Student: A proline sits in a loop amid the helices of this site, on a bacterial HTH arsR-type domain-containing protein. The target sequence is: MSAPRFDEVIHAPQRLRIVAMLAPVAGLDFGTVRDALEVSDSVLSKHLKVLEDAGYVKVQKTKRSGRTWTSASLTRAGRSAYEGHVAALRAIVDGAVETAAATE

The starting minibinder, 65 residues long, is: SEIDDFIEELKRVFPRERAERFREFLRRRRRRGPEAVRTIIAYLRERLRERDYLSVLIVMIAFAN

Computed backbone of the complex, before any changes:
Amino acid sequence: MSAPRFDEVIHAPQRLRIVAMLAPVAGLDFGTVRDALEVSDSVLSKHLKVLEDAGYVKVQKTKRSGRTWTSASLTRAGRSAYEGHVAALRAIVDGAVETAAATE
Amino acid sequence: SEIDDFIEELKRVFPRERAERFREFLRRRRRRGPEAVRTIIAYLRERLRERDYLSVLIVMIAFAN
């Protein structure tokens, strides 16, 4: 279990969804992520750029039959940061539950 | 099936409606390639064994909000 570390880059609603979708798989194509998020190409590209600049996501472009295919995968740093962020969210939730029980 | 078995595992922990949305997602994803479905299920089963229910829930919502 990774040490808790709240991550502001990952915590944005769309970016949390992106990294969570990437965690169980080796990578996802751009269209799959876009359709799941129900956002425009430009909105997804912006979030992927933020994640890429943070070192959390690798964006890969491959040419096949004259077409460019874009995919994204979680880097080792991105996976570690995601796991730490989830641990921080768990700690917040567990603390809130314990505080409420103690007050009653 | 493997999807149906896994959904029954999820229903022991998560609300029925949440699990059913994930069933629909996995069935749609299987049409594009069953290997991805097996990988997703294996990842989530490992999280369930670790009792990491928050990670499972976050992934379920991420794919099938």
């Amino acid at each position: 279990m990774s040490a808790p570390r709240f991550d502001e880059v990952i915590h944005a609603p769309q970016r949390l969804r992106i990294v969570a979708m990437l965690a169980p798989v080796a990578g996802l194509d751009f269209g799959t992520v876009r359709d799941a998020l129900e956002v425009s190409d430009s909105v997804l590209s912006k979030h992927l750029k933020v994640l890429e600049d943070a070192g959390y996501v690798k964006v890969q472009k491959t040419k096949r039959s004259g077409r460019t295919w874009t995919s994204a995968s979680l880097t080792r740093a991105g996976r570690s940061a995601y796991e730490g962020h989830v641990a921080a969210l768990r700690a917040i939730v567990d603390g809130a539950v314990e505080t409420a029980a103690a007050t009653e | 099936s493997e999807i149906d078995d896994f959904i029954e595992e999820l229903k022991r922990v998560f609300p029925r409606e949440r699990a059913e949305r994930f069933r629909e997602f996995l069935r749609r994803r299987r049409r594009r390639g069953p290997e991805a479905v097996r990988t997703i299920i294996a990842y989530l089963r490992e999280r369930l064994r670790e009792r990491d229910y928050l990670s499972v829930l976050i992934v379920m919502i991420a794919f099938a909000n």

How do they meet?

Tutor: Every structure and binding outcome here comes from prediction, with nothing measured. Binder helix 3 lies against that proline, target P24, and its neighbours A23 and V25. Helix 4 meets target R17, M21, L28, V86, L89 and R90, while R32 in helix 2 pairs with target D29. Each mutant is compared with the template, the best binder so far.

Student: What does V to I at position 59, in helix 4, do?

Tutor: It scores about level with the template, so valine stays. V59 grazes target A20, P24 and Y82; the larger isoleucine settles against A20 without apparent benefit.

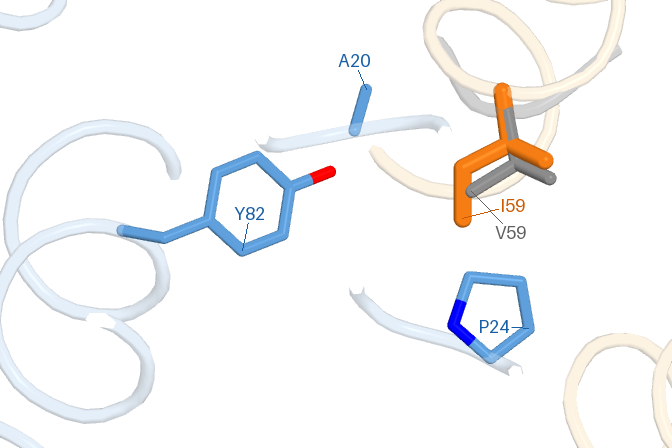
V to I at position 59, with the old side chain gray, the new one orange, and target A20, P24 and Y82 blue. These views use one predicted model apiece and draw its polar contacts as dashes; the description keeps to bonds found in a majority of the models.

Student: And T to Q at position 39, in helix 3?

Tutor: The mutant is predicted to bind far better and becomes the template. Glutamine keeps threonine's contact with target V25 and adds a hydrogen bond to the A26 backbone, probably thanks to its longer reach. Binder I40 also gains contact with target P24.

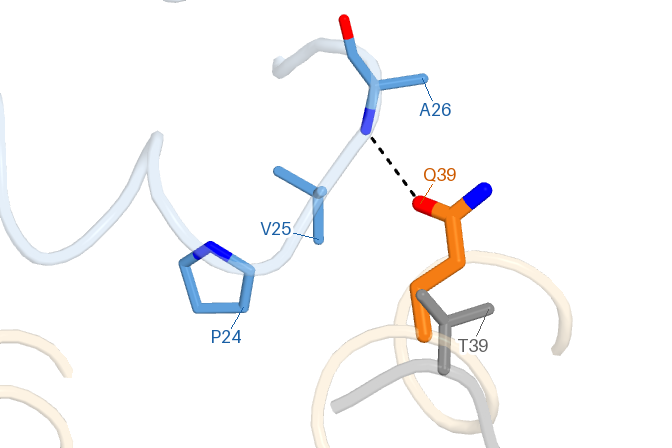
T to Q at position 39, beside target P24, V25 and A26.

Student: What about A to E at position 62, in helix 4?

Tutor: The modelled interaction gets much weaker. Alanine rests against target R17 and hydrogen-bonds to it through its backbone. Glutamate might seem a natural partner for arginine, but the mutant cannot be placed reliably. Lack of room is one possible reason.

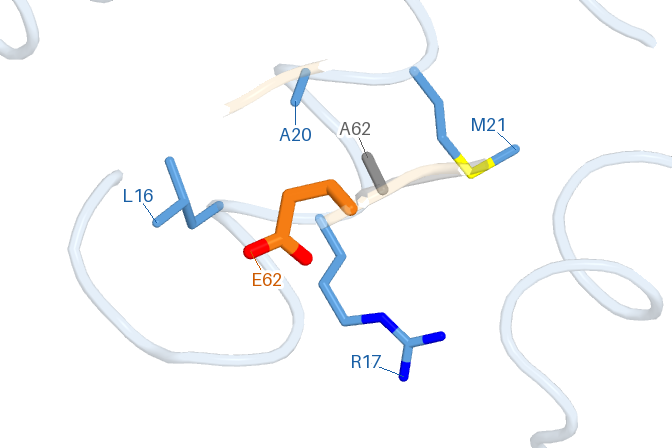
A to E at position 62, near target R17, A20 and M21.

Student: Y to W at position 43, in helix 3?

Tutor: That scores below the template. Either ring covers target A23 and P24, but binder I40 loses target P24, and binder L54 loses target V86. The bulkier ring may shift the binder.

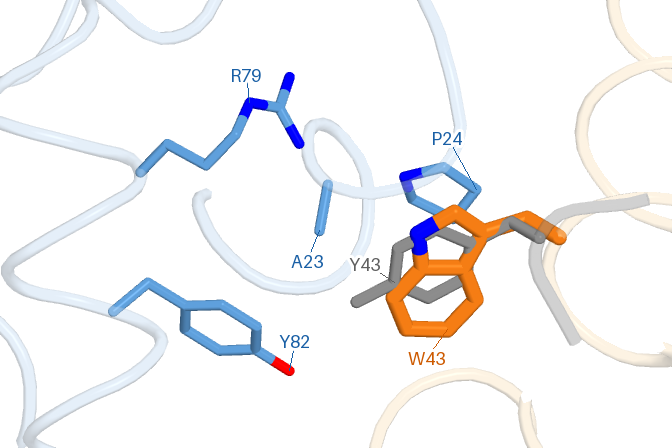
Y to W at position 43, with target A23 and P24.

Student: How does S to Y at position 55, in helix 4, fare?

Tutor: It is expected to reduce affinity sharply. Serine only skims target Y82, V86 and R90, whereas tyrosine presses on E83, V86 and R90 and hydrogen-bonds to the E83 backbone. These added contacts do not explain the drop.

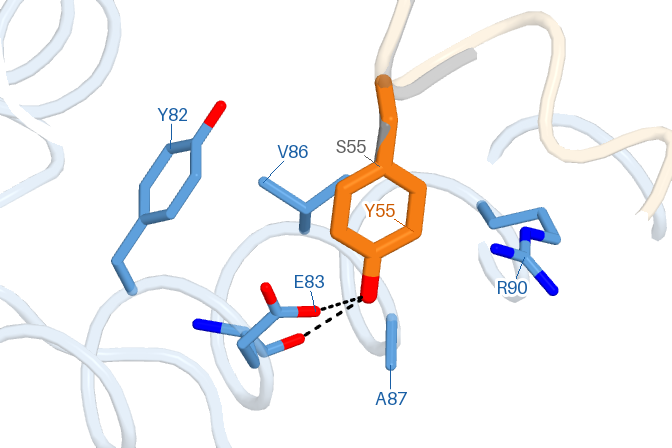
S to Y at position 55, facing target E83, V86 and R90.

Student: Q to I at position 39?

Tutor: Predicted binding is far worse. The contact with target V25 and the bond to A26 disappear, leaving a faint touch on P24, although binder I58 picks up target L16. Isoleucine's side chain cannot form hydrogen bonds, which likely contributes.

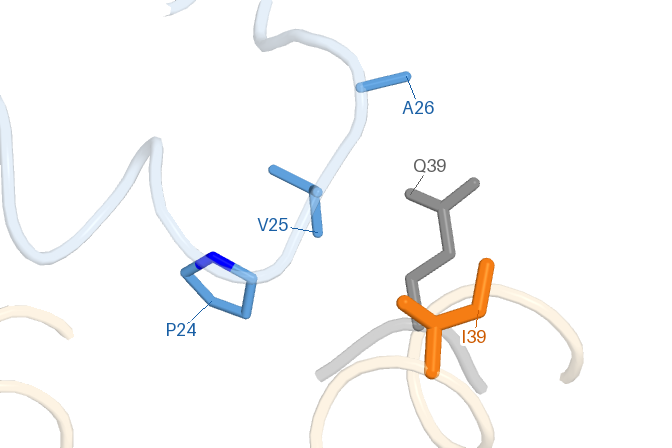
Q to I at position 39, beside target P24, V25 and A26.

Student: What does V to I at position 59 do in the present template?

Tutor: This time it scores far below. Both side chains lie against target A20 and P24, so the contacts offer no explanation. Perhaps the fit with binder Q39 leaves less space; a mutation's effect can depend on its background.

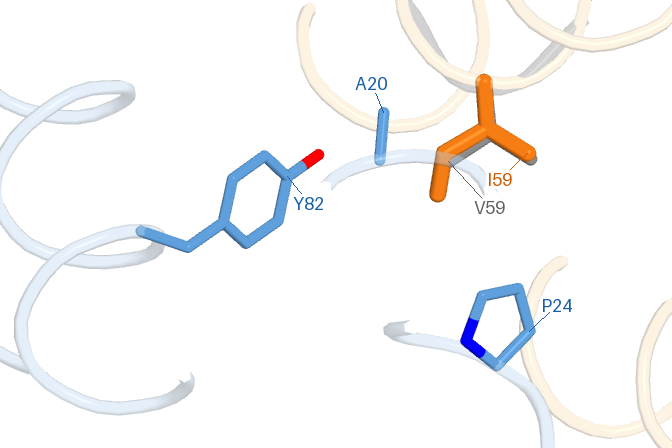
V to I at position 59, near target A20, P24 and Y82.

Student: And L to E at position 54, in helix 4?

Tutor: The modelled interaction weakens greatly. Leucine spans target V86, L89 and R90. Glutamate keeps only R90, forming a salt bridge, and binder I40 loses target P24. A charge pair apparently cannot replace that hydrophobic packing.

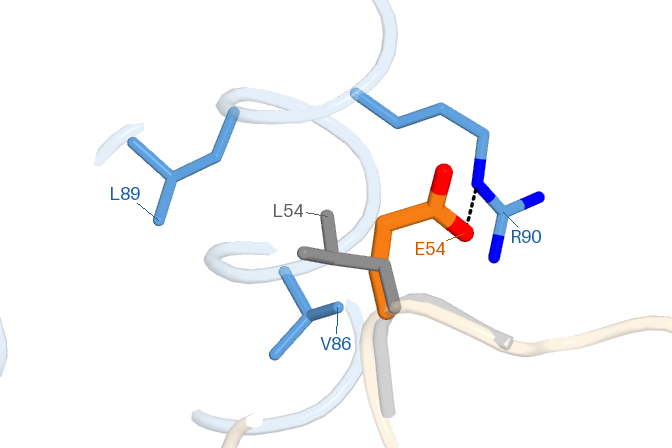
L to E at position 54, with target V86, L89 and R90.

Student: I to Y at position 40, in helix 3?

Tutor: This mutant is predicted to bind much worse. Tyrosine retains isoleucine's contacts with target P24 and V25 and hydrogen-bonds to the M21 backbone. Meanwhile binder A62 gains target M21, and binder F63 trades target L28 for A36, suggesting that the ring disturbs the surrounding fit.

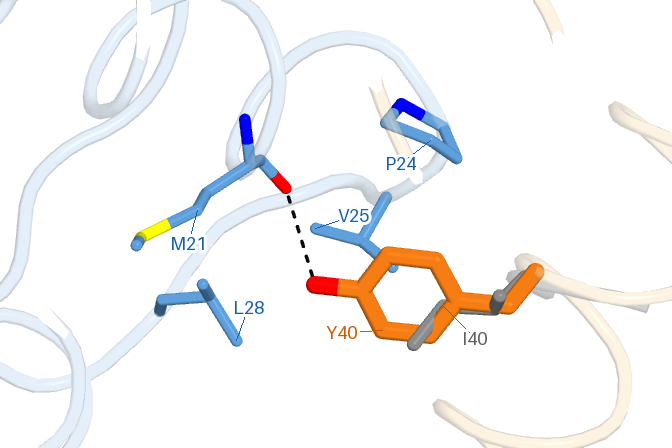
I to Y at position 40, among target M21, P24, V25 and L28.

Student: What happens with A to R at position 62?

Tutor: It scores far below the template. Where alanine sits against target R17, arginine gives no trustworthy arrangement. Since long side chains of either charge fare badly, size looks like the shared problem.

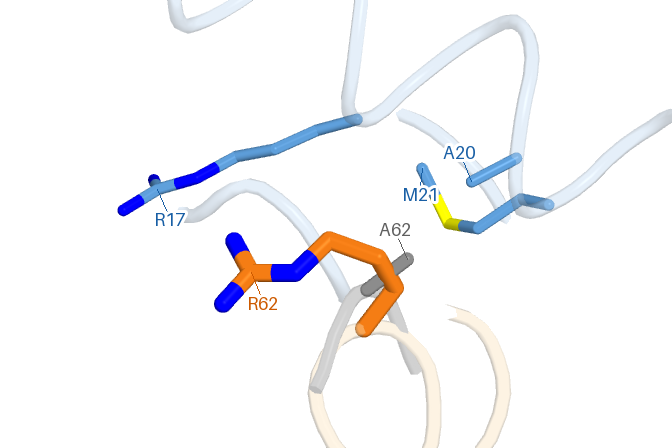
A to R at position 62, near target R17, A20 and M21.

Student: L to K at position 54?

Tutor: A large loss of affinity is expected. The binder's placement becomes uncertain, so new contacts cannot be read. As with glutamate, a charge probably suits target V86 and L89 less than leucine does, and R90 may also repel lysine.

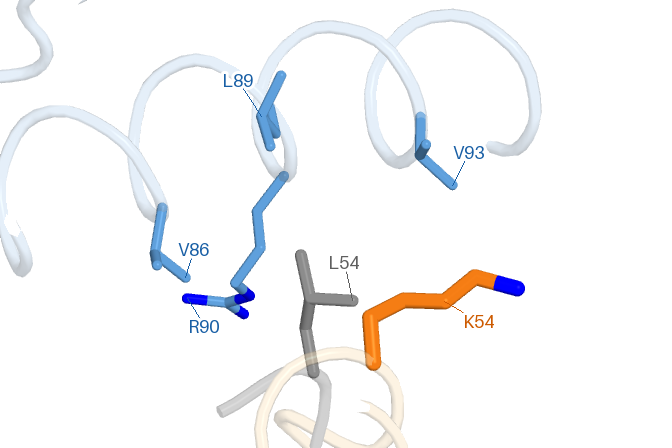
L to K at position 54, with target V86, L89 and R90.

Student: How about V to N at position 59?

Tutor: The modelled interaction gets far weaker. Asparagine exchanges valine's packing against target A20 and P24 for a hydrogen bond to the A20 backbone. That bond may not repay the cost of taking an amide out of water.

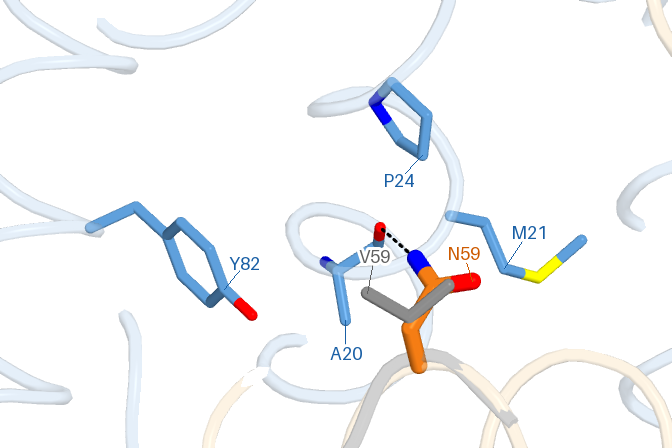
V to N at position 59, near target A20, M21 and P24.

Student: I to T at position 40?

Tutor: It is predicted to bind far worse. Threonine still meets target P24 but gives up V25. Smaller and more polar than isoleucine, it presumably covers this hydrophobic pair poorly.

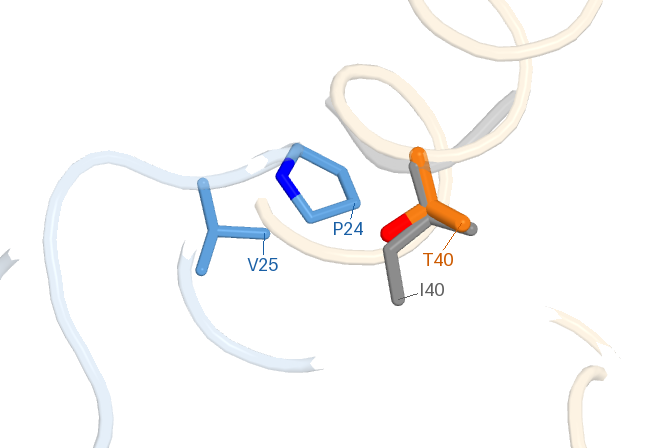
I to T at position 40, beside target P24 and V25.

Student: And I to Y at position 61, in helix 4?

Tutor: The mutant scores below the template. Both residues merely brush target R17, so the contacts leave the cause open.

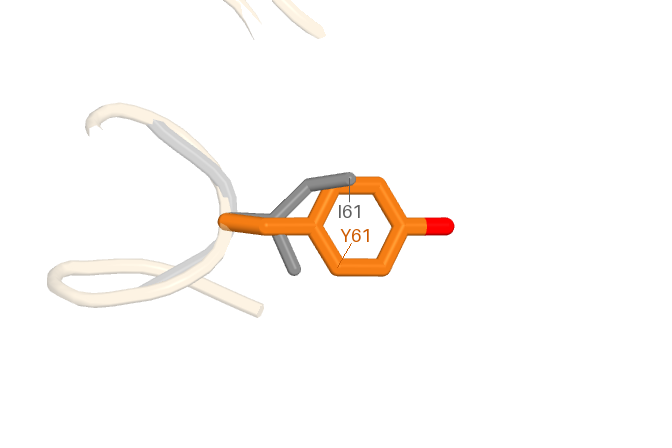
I to Y at position 61, with no target residue near enough to draw.

Student: What does R to L at position 29, in helix 2, do?

Tutor: It is expected to enhance affinity, and this mutant becomes the template. Arginine lightly touches target L28, D29 and T32, leucine just T32, and binder V59 loses target A20. Those changes do not account for the gain. Easing repulsion within this arginine-rich helix is one possibility.

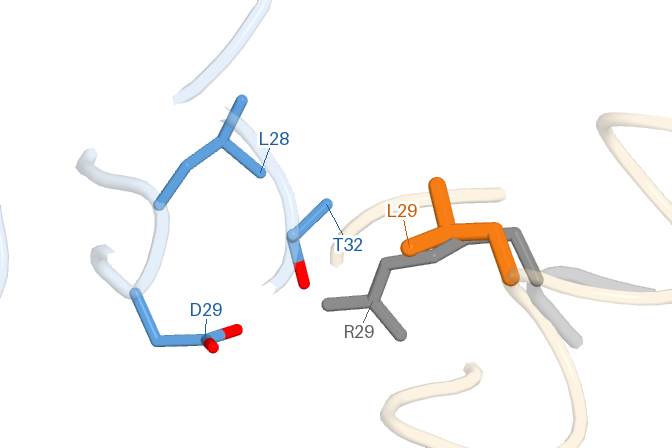
R to L at position 29, near target L28, D29 and T32.

Student: I to L at position 40?

Tutor: Predicted binding is much worse. Isoleucine nestles against target P24 and V25, while its isomer yields no dependable complex. Taken with tyrosine and threonine, this suggests that shape matters here as well as hydrophobicity.

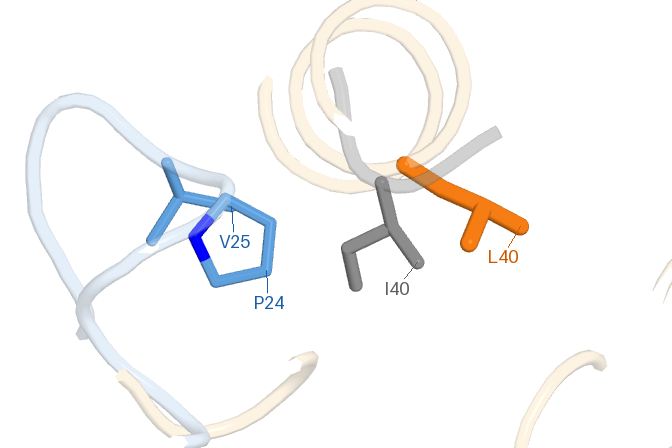
I to L at position 40, overlaid on the template's pose, with target P24 and V25.

Student: And Q to E at position 39?

Tutor: The modelled interaction is essentially unchanged, so glutamine stays. Glutamate likewise contacts target V25 and hydrogen-bonds to the A26 backbone. Reach and a hydrogen-bonding tip seem to matter more than charge.

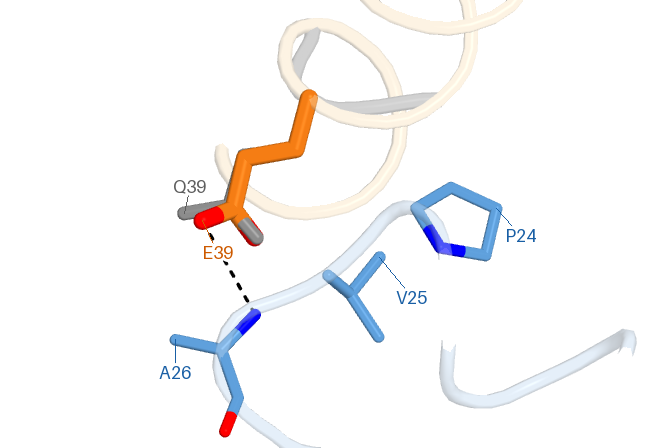
Q to E at position 39, beside target P24, V25 and A26.

Student: Which design ranks highest overall?

Tutor: The one carrying T to Q at position 39 and R to L at position 29. It scores far above the start, with a confidently predicted interface. Its sequence is: SEIDDFIEELKRVFPRERAERFREFLRRLRRRGPEAVRQIIAYLRERLRERDYLSVLIVMIAFAN

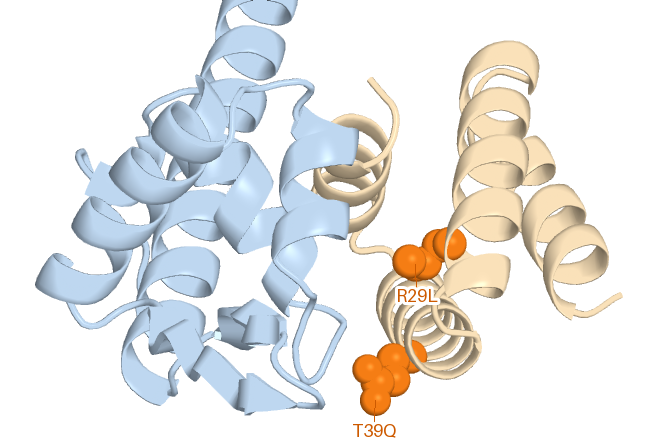
The whole complex, with the target pale blue, the binder pale orange, and side chains that differ from the start as orange spheres.

Student: So what does this target want from a binder?

Tutor: Along the target loop from P24 to A26, the predictions favor glutamine or glutamate at binder position 39 to reach the backbone, isoleucine at 40, and tyrosine over tryptophan at 43. In helix 4 they favor hydrophobic leucine at 54, compact valine at 59, and small residues at 55 and 62. At the fringe, they prefer leucine to arginine at 29 and isoleucine to tyrosine at 61.

Binder I58 covers target V86, and binder F63 covers target M21 and L28. Salt bridges join binder R32 to target D29 and D35, and binder D52 to target R90. No mutant tests those positions.

The predictions argue against charge at 54, bulk at 55 or 62, and even subtle reshaping at 40 or 59. They also discourage giving up close hydrophobic packing for an extra hydrogen bond or salt bridge.